# Shaping a minibinder against a Flavobacteriaceae HEAT repeat protein

This site on a HEAT repeat-containing protein from Flavobacteriaceae posed a problem of mixed chemistry. Its helices presented leucine, valine and aromatic side chains alongside charged and polar groups, so a binder had to cover greasy surface while accommodating neighbors that prefer water.

Target sequence: MNNLNLDNILSNRLDKDFLIQLFQEQKEVHTAAIQVALSNKQPQAWRATWILTHCTSKNDSRIIPYISNFIEKIPKQKDGQQRETIKILDKMKLNDEQEGKLFDICMSIWENLAKAPAVRYLAFKFIHKTCQKYPELSGEMSFISQDQYLETLSPGIQKNVKKIIKTGK

Starting 66-residue minibinder: SVVDAMLELFLDNADTPDDAIRLAREYERFIEENPELTEQEKKILSAIAIVFIVLYVYMPDMGDDF

Backbone model:
Amino acid sequence: MNNLNLDNILSNRLDKDFLIQLFQEQKEVHTAAIQVALSNKQPQAWRATWILTHCTSKNDSRIIPYISNFIEKIPKQKDGQQRETIKILDKMKLNDEQEGKLFDICMSIWENLAKAPAVRYLAFKFIHKTCQKYPELSGEMSFISQDQYLETLSPGIQKNVKKIIKTGK
Amino acid sequence: SVVDAMLELFLDNADTPDDAIRLAREYERFIEENPELTEQEKKILSAIAIVFIVLYVYMPDMGDDF
Repeated sequence: MNNLNLDNILSNRLDKDFLIQLFQEQKEVHTAAIQVALSNKQPQAWRATWILTHCTSKNDSRIIPYISNFIEKIPKQKDGQQRETIKILDKMKLNDEQEGKLFDICMSIWENLAKAPAVRYLAFKFIHKTCQKYPELSGEMSFISQDQYLETLSPGIQKNVKKIIKTGK
Repeated sequence: SVVDAMLELFLDNADTPDDAIRLAREYERFIEENPELTEQEKKILSAIAIVFIVLYVYMPDMGDDF
């Protein structure tokens, strides 16, 4: 790895696309960002999670060792970081234990009407996807589809959720 | 490990953009002054410094809502 000279980094204003490319291509930078995302240091953990959402590939080998850590942190995160963490995990193949834990967390997020519509929507989509894989979860699908859980969504998200419920897609 | 200790140093001691710059320069000096570091250790320490500069200096403050 070429050393990045700190004077060069500080004297060049990096744009968003270059930053994302740096994190995507440099394994050590990507891994360090994961460690920050899993830390308790705010707002840096949230910022690192946001970058990771933009640079994580489908089934990214750099994320695989940390999947369970990401899942376990979600309940302690604010809505925006929860949203981005769920986006990262949605790109990953999960084992049964990981899938079940994330399912339970997403159920809790969806049921909490005070949480932001955007994170509730991502939780809904993960629950729906999982219910499509396992017919025995039809009861859970019916539960999340009740009107009380839809009423607090923003109009655009509510329309999308209602469409999913109606079409089963 | 030396990498874990240095990461924790940033997490515990960098609160402002100036803190991050100061600590990144300490990392740069530490790498230069310690030739016994492996090449992998140097890469990881450089990466930590870069991540913190990016997060403190180049990213907008997203606040608590994100």

All structures and binding outcomes described here came from prediction, not measurement.

At the start, the binder's third helix laid Val51, Val54 and Leu55 across target Leu19, Phe23, Val29, Ala32 and Val36. Its second helix covered target Leu6 and Leu10, while its first helix and the following loop met target Lys41. Mutations always refer to the binder, and each variant was compared with the best design so far.

## Leu11Glu + Glu28Asn

Predicted binding was essentially unchanged. In the first helix, Glu11 replaced leucine's packing and backbone hydrogen bond to target Lys41 with a salt bridge, while second-helix Asn28 only grazed target Leu6. The binder shifted and its Ala14 and Asp15 lost their bonds to that lysine, so gains and losses may have cancelled. Neither mutation was kept.

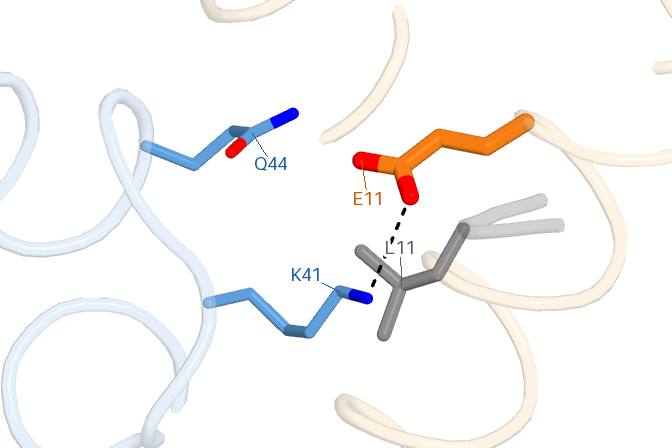
Leu11Glu near target Lys41 and Gln44, with the old binder overlaid on the new pose, the old side chain gray, the new one orange and target residues blue. Throughout, dashed lines are the polar contacts of just the one model drawn; the text follows the consensus of the predictions, so the two can differ.

## Gln40Glu

The predicted effect was neutral, and glutamine stayed. This third-helix residue had hydrogen-bonded to target Glu28, whereas glutamate found no lasting partner, suggesting that the bond contributed little.

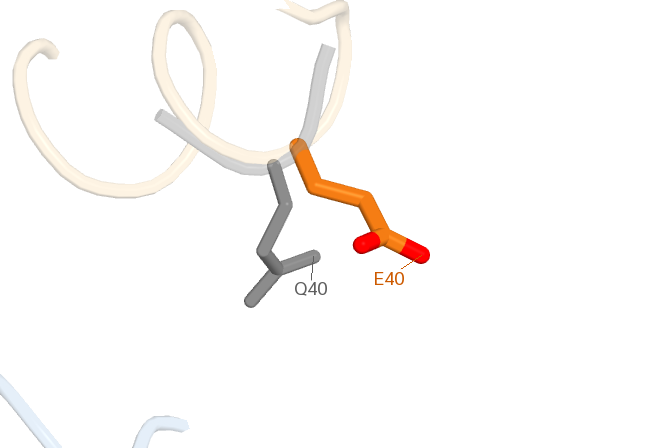
Gln40Glu, with the old binder overlaid on the new pose.

## Ile44Asp

Predicted binding was greatly improved, and this became the best design so far. Ile44, in the third helix, had only brushed target Glu28, and aspartate put a like charge beside it, normally a penalty. Farther along, binder Pro60 gained packing against target Arg47, and binder Met62 moved from target Trp46 to Lys16. Removing a poorly buried hydrophobic group may have helped, but the local contacts did not explain the gain.

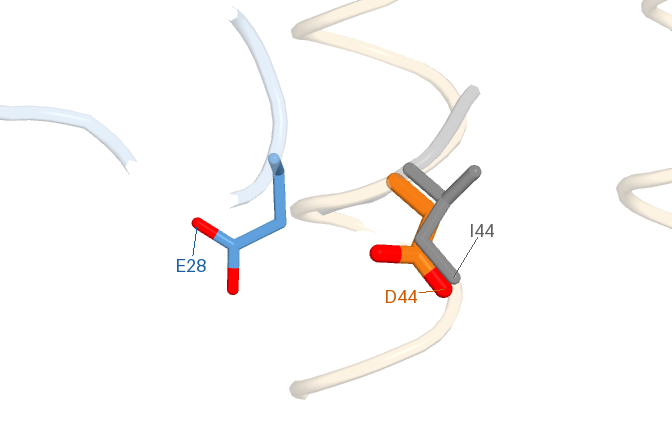
Ile44Asp beside target Glu28.

## Glu28Leu

This variant came out about level in the prediction and was set aside. Binder Glu28 had touched target Leu4 and hydrogen-bonded to the backbone of target Leu6. Leucine, whose side chain cannot make that bond, packed against Leu6 instead. The binder shifted, gaining contacts along its third helix and losing others along its first.

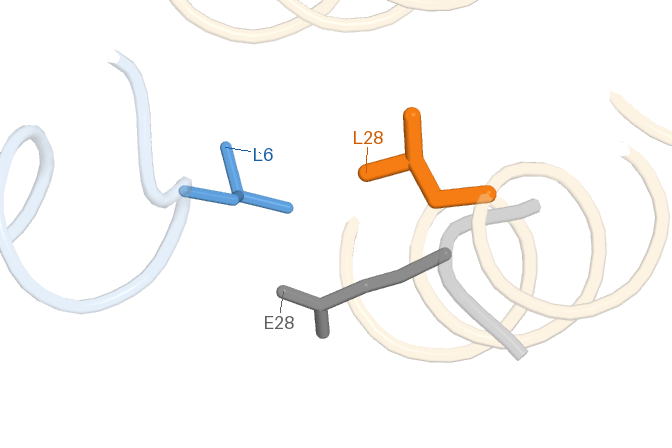
Glu28Leu beside target Leu6, with the old binder overlaid on the new pose.

## Ile48Trp

The variant was expected to be a weaker binder and was dropped. Third-helix Ile48 had scarcely reached target Ala32, while tryptophan lay against target Ala32, Gln35 and Val36. However, binder Leu7 and Leu11 lost their packing on target Gln35 and Ser39, respectively, so the large ring may have crowded the first helix.

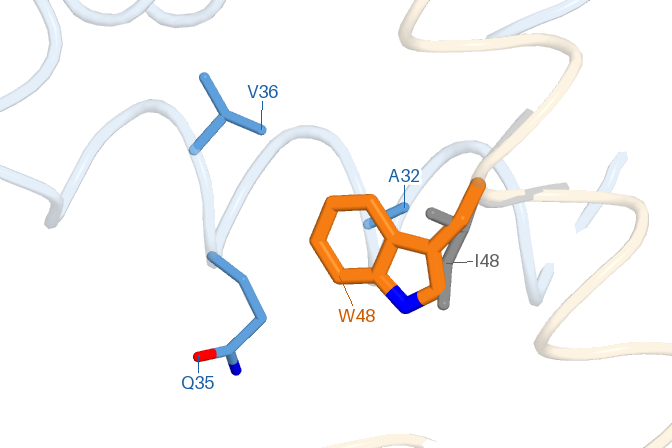
Ile48Trp with target Ala32, Gln35 and Val36.

## Ala14Arg

Predicted binding was reduced, so alanine stayed. This loop residue had made a backbone hydrogen bond to target Lys41, but arginine held no stable contact. Although binder Asn13 picked up a similar bond, a long positive side chain probably sat poorly near the lysine.

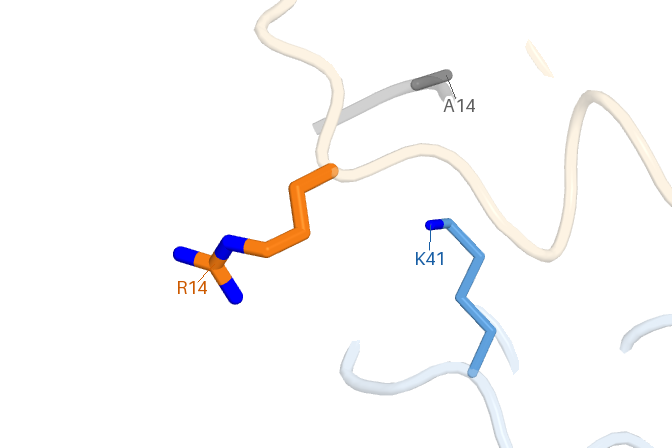
Ala14Arg near target Lys41, with the old binder overlaid on the new pose.

## Leu11Lys + Ala14Gln

The pair came out far behind in the prediction and was discarded. Lys11 retained leucine's contact with target Ser39 and its backbone bond to target Lys41, but no longer packed against that lysine. Gln14 lost alanine's backbone bond. Charge repulsion and a disturbed loop were both plausible causes, and their shares could not be separated.

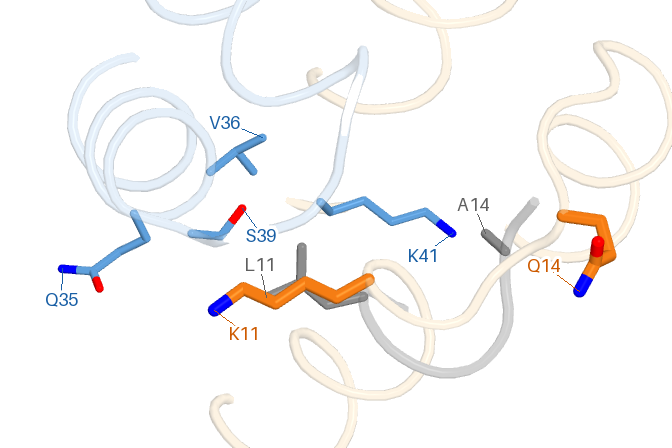
Leu11Lys + Ala14Gln with target Gln35, Val36, Ser39 and Lys41.

## Val51Trp + Met62Thr

The predicted effect was strongly negative, and neither third-helix mutation was kept. Val51 had nestled against target Phe23, Val29 and Ala32, and tryptophan additionally reached target Leu19, Ala33, Val36 and Ala48. Thr62 touched target Trp46, whereas methionine had touched target Lys16 and Leu19. The binder shifted, bringing its Asp4 near the like charge of target Glu28. An oversized central residue may have forced this move, though losing methionine could also have mattered.

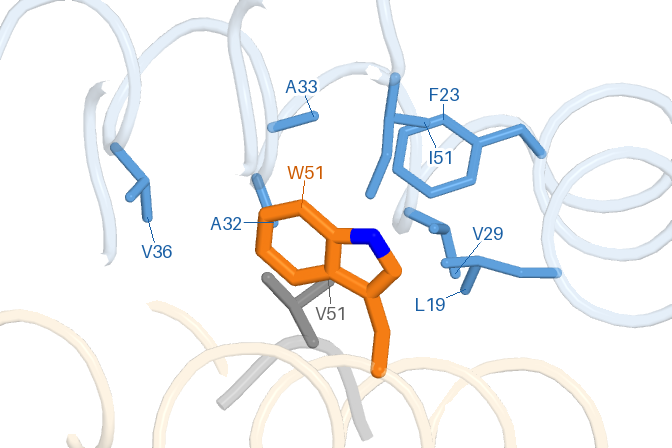
Val51Trp among target residues including Phe23, Val29, Ala32 and Val36.

## Ser46Arg

Predicted binding stayed about the same, and the mutation was left behind. Third-helix Ser46 had rested on target Leu4, while arginine made no persistent contact. Binder Glu28 and Ala49 also let go of Leu4, hinting that this edge of the interface was dispensable.

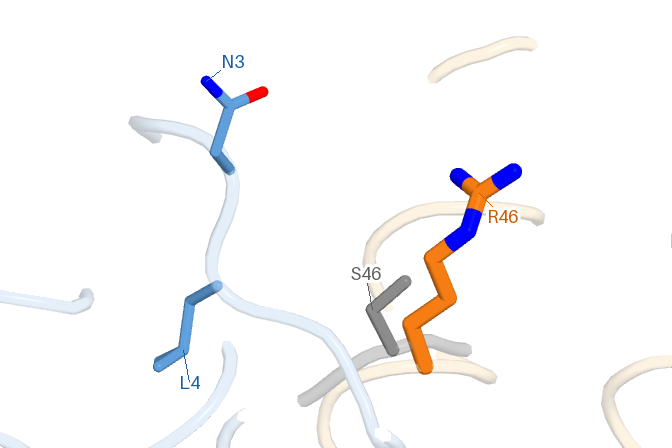
Ser46Arg near target Asn3 and Leu4.

## Tyr56Val

This variant came out ahead in the prediction and was carried forward. Like tyrosine, valine packed against target Gln44 from the third helix. Binder Phe52 now joined it there, and binder Ala14 switched its backbone hydrogen bond from target Lys41 to Gln44. The smaller side chain may have let its neighbors settle around the glutamine.

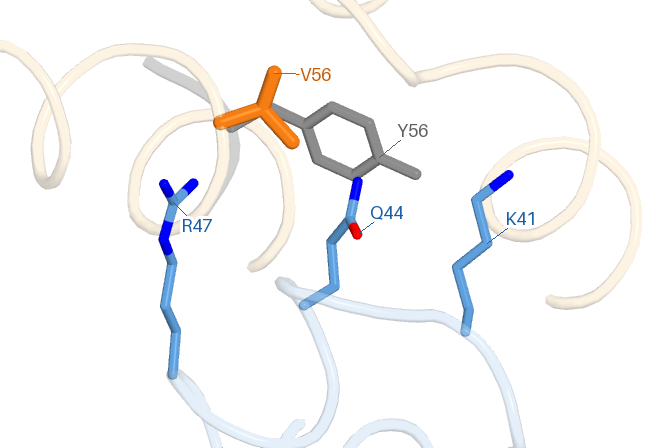
Tyr56Val with target Lys41, Gln44 and Arg47.

## Glu39Leu + Met59Ile

Predicted binding was reduced, and both third-helix mutations were dropped. Position 39 had no regular target partner before or after. Met59 had spanned target Arg47, Trp50 and Ile51, but the shorter, branched isoleucine missed Trp50. Lost reach was a plausible cause, although an effect of Leu39 could not be excluded.

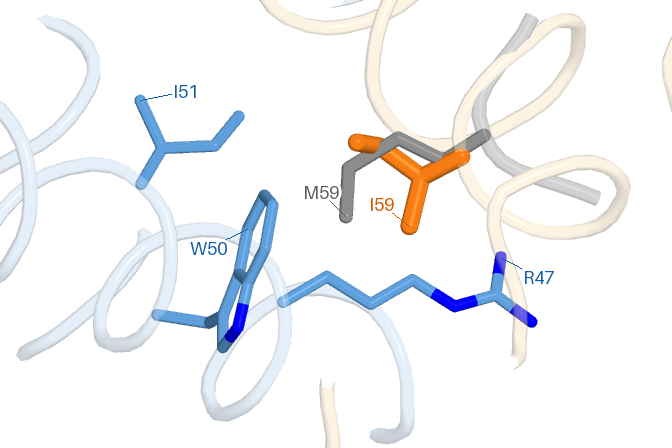
Met59Ile with target Arg47, Trp50 and Ile51.

## Asp44Thr + Ser46Lys

The prediction showed no clear change, so the pair was not adopted. Thr44 removed the like charge near target Glu28, while Lys46 gave up serine's packing and hydrogen bond with target Leu4. Unless the effects offset each other, this suggested that position 44 benefited more from polarity than from negative charge itself.

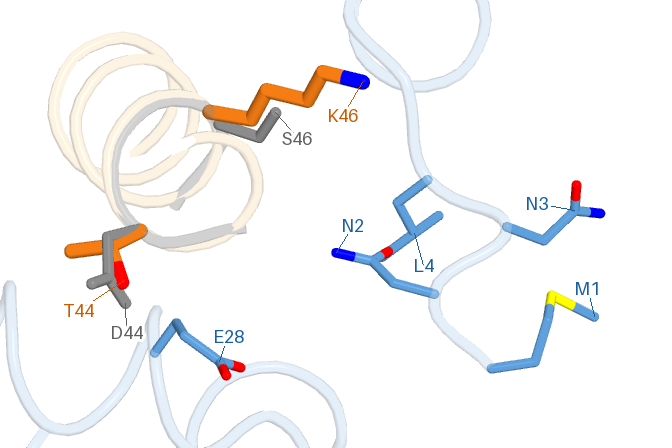
Asp44Thr + Ser46Lys with target Met1, Asn2, Asn3, Leu4 and Glu28.

## Lys42Arg + Ser46Gln

This variant was expected to be a stronger binder and became the best design so far. In the third helix, Lys42 had skimmed target Asn2 and Asn3, and Ser46 had hydrogen-bonded to the backbone of target Leu4. Neither replacement held a target contact, so the interface offered no explanation.

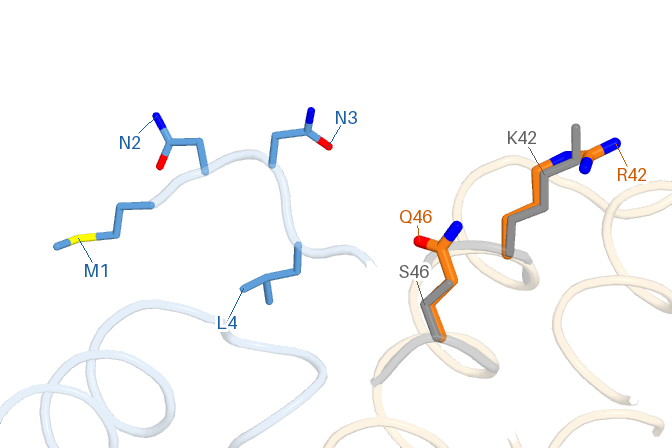
Lys42Arg + Ser46Gln near target Met1, Asn2, Asn3 and Leu4.

## Gln46Ser

Restoring serine left predicted binding about unchanged, and Gln46 was retained. Neither residue engaged the target consistently here. Because Arg42 remained in place, the result pointed to it as the likelier source of the preceding gain.

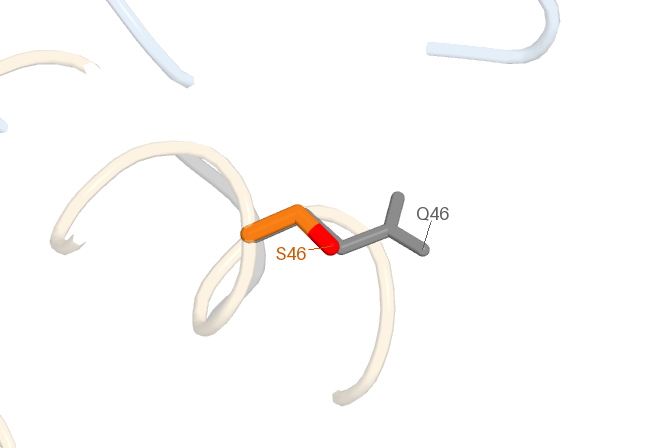
A close-up of Gln46Ser.

## Asp15Leu + Ile50Lys

The predicted effect was negative, and the pair was set aside. Leu15 removed the loop's salt bridge to target Lys41, although binder Asp12 formed another. In the third helix, Lys50 kept isoleucine's contact with target Ile9, added target Leu4 and Val29, and hydrogen-bonded to target Gln26. Either losing the original bridge or placing a charge among hydrophobic groups could have outweighed these additions.

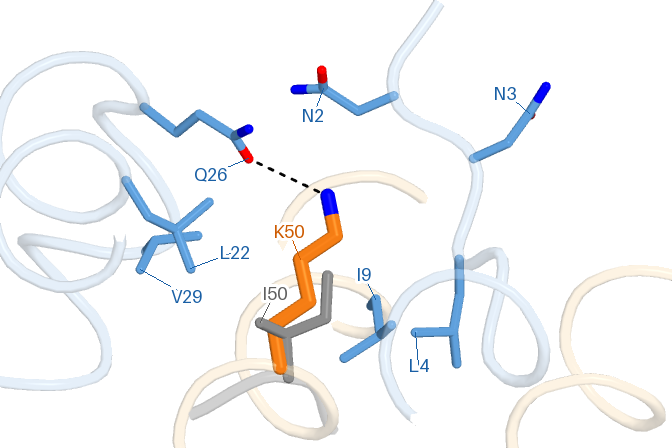
Ile50Lys among target residues including Leu4, Ile9, Gln26 and Val29.

## Pro60Ser

The variant roughly tied in the prediction, so proline stayed. Late in the third helix, serine lost most of proline's packing against target Arg47. Binder Met59 gained a backbone hydrogen bond to that arginine, perhaps compensating, and binder Met62 moved from target Lys16 and Leu19 to Trp46 and Trp50.

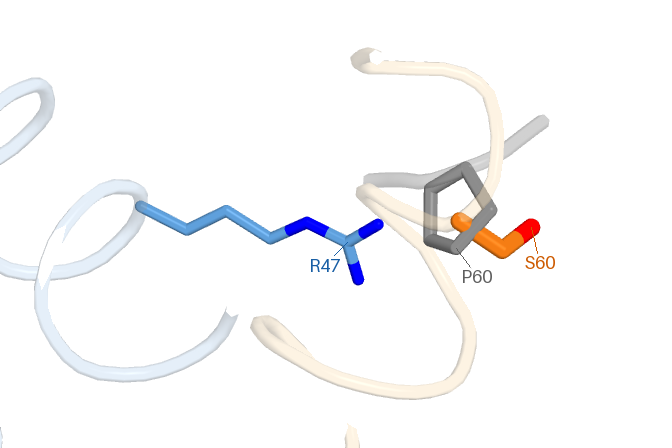
Pro60Ser beside target Arg47.

## Asp15His

This variant fell behind in the prediction and was not kept. Histidine leaned against target Lys41 where aspartate had formed a salt bridge. With no other contact changes, the result suggested that a mostly neutral ring could not replace the negative charge.

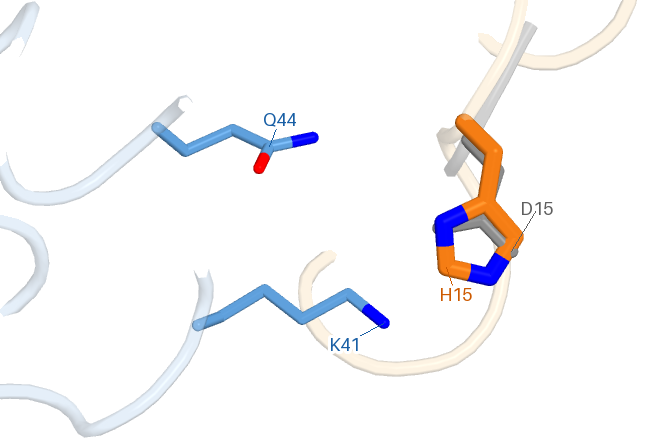
Asp15His with target Lys41 and Gln44.

## Tyr27Thr

Predicted binding was improved, and the mutation was kept. Neither residue at this second-helix position maintained contact with the target, so the contacts left the gain unexplained. An effect on the binder's own structure was possible.

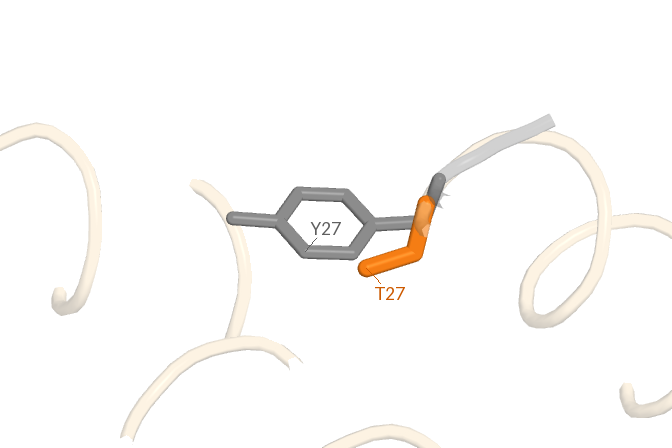
A close-up of Tyr27Thr.

## The final design and what the predictions favored

The best design overall carried Tyr27Thr + Lys42Arg + Ile44Asp + Ser46Gln + Tyr56Val. It came out far ahead of the start in the prediction, with a confidently modelled interface.

Final sequence: SVVDAMLELFLDNADTPDDAIRLARETERFIEENPELTEQERKDLQAIAIVFIVLVVYMPDMGDDF

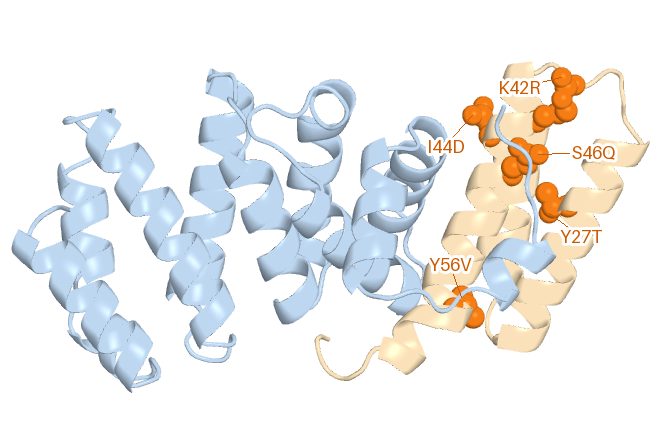
The final complex, with the target pale blue, the binder pale orange and side chains that differ from the start as orange spheres.

The predictions favored a hydrophobic third-helix face, with binder Val51, Val54 and Leu55 covering the target patch around Phe23, Val29 and Val36. Binder Ile21, Ala24 and Ile53 covered target Leu6 and Leu10, compact Val56 met target Gln44, and flexible Met59 reached target Arg47 and Ile51. Polar contacts framed this face: binder Tyr58 bonded to the target backbone and binder Arg25 paired with target Asp7, though neither was varied.

Around target Lys41, the predictions preferred a small residue at binder position 14 and an acidic one at 15. They also favored a small polar residue at binder position 44, threonine at 27 and probably arginine at 42, while 46 tolerated several polar side chains. They disfavored tryptophan at 48, arginine at 14 and histidine at 15. Paired mutations gave less direct warnings against lysine at 11 or 50, tryptophan at 51 and isoleucine at 59. Added contacts alone were a poor guide to predicted binding.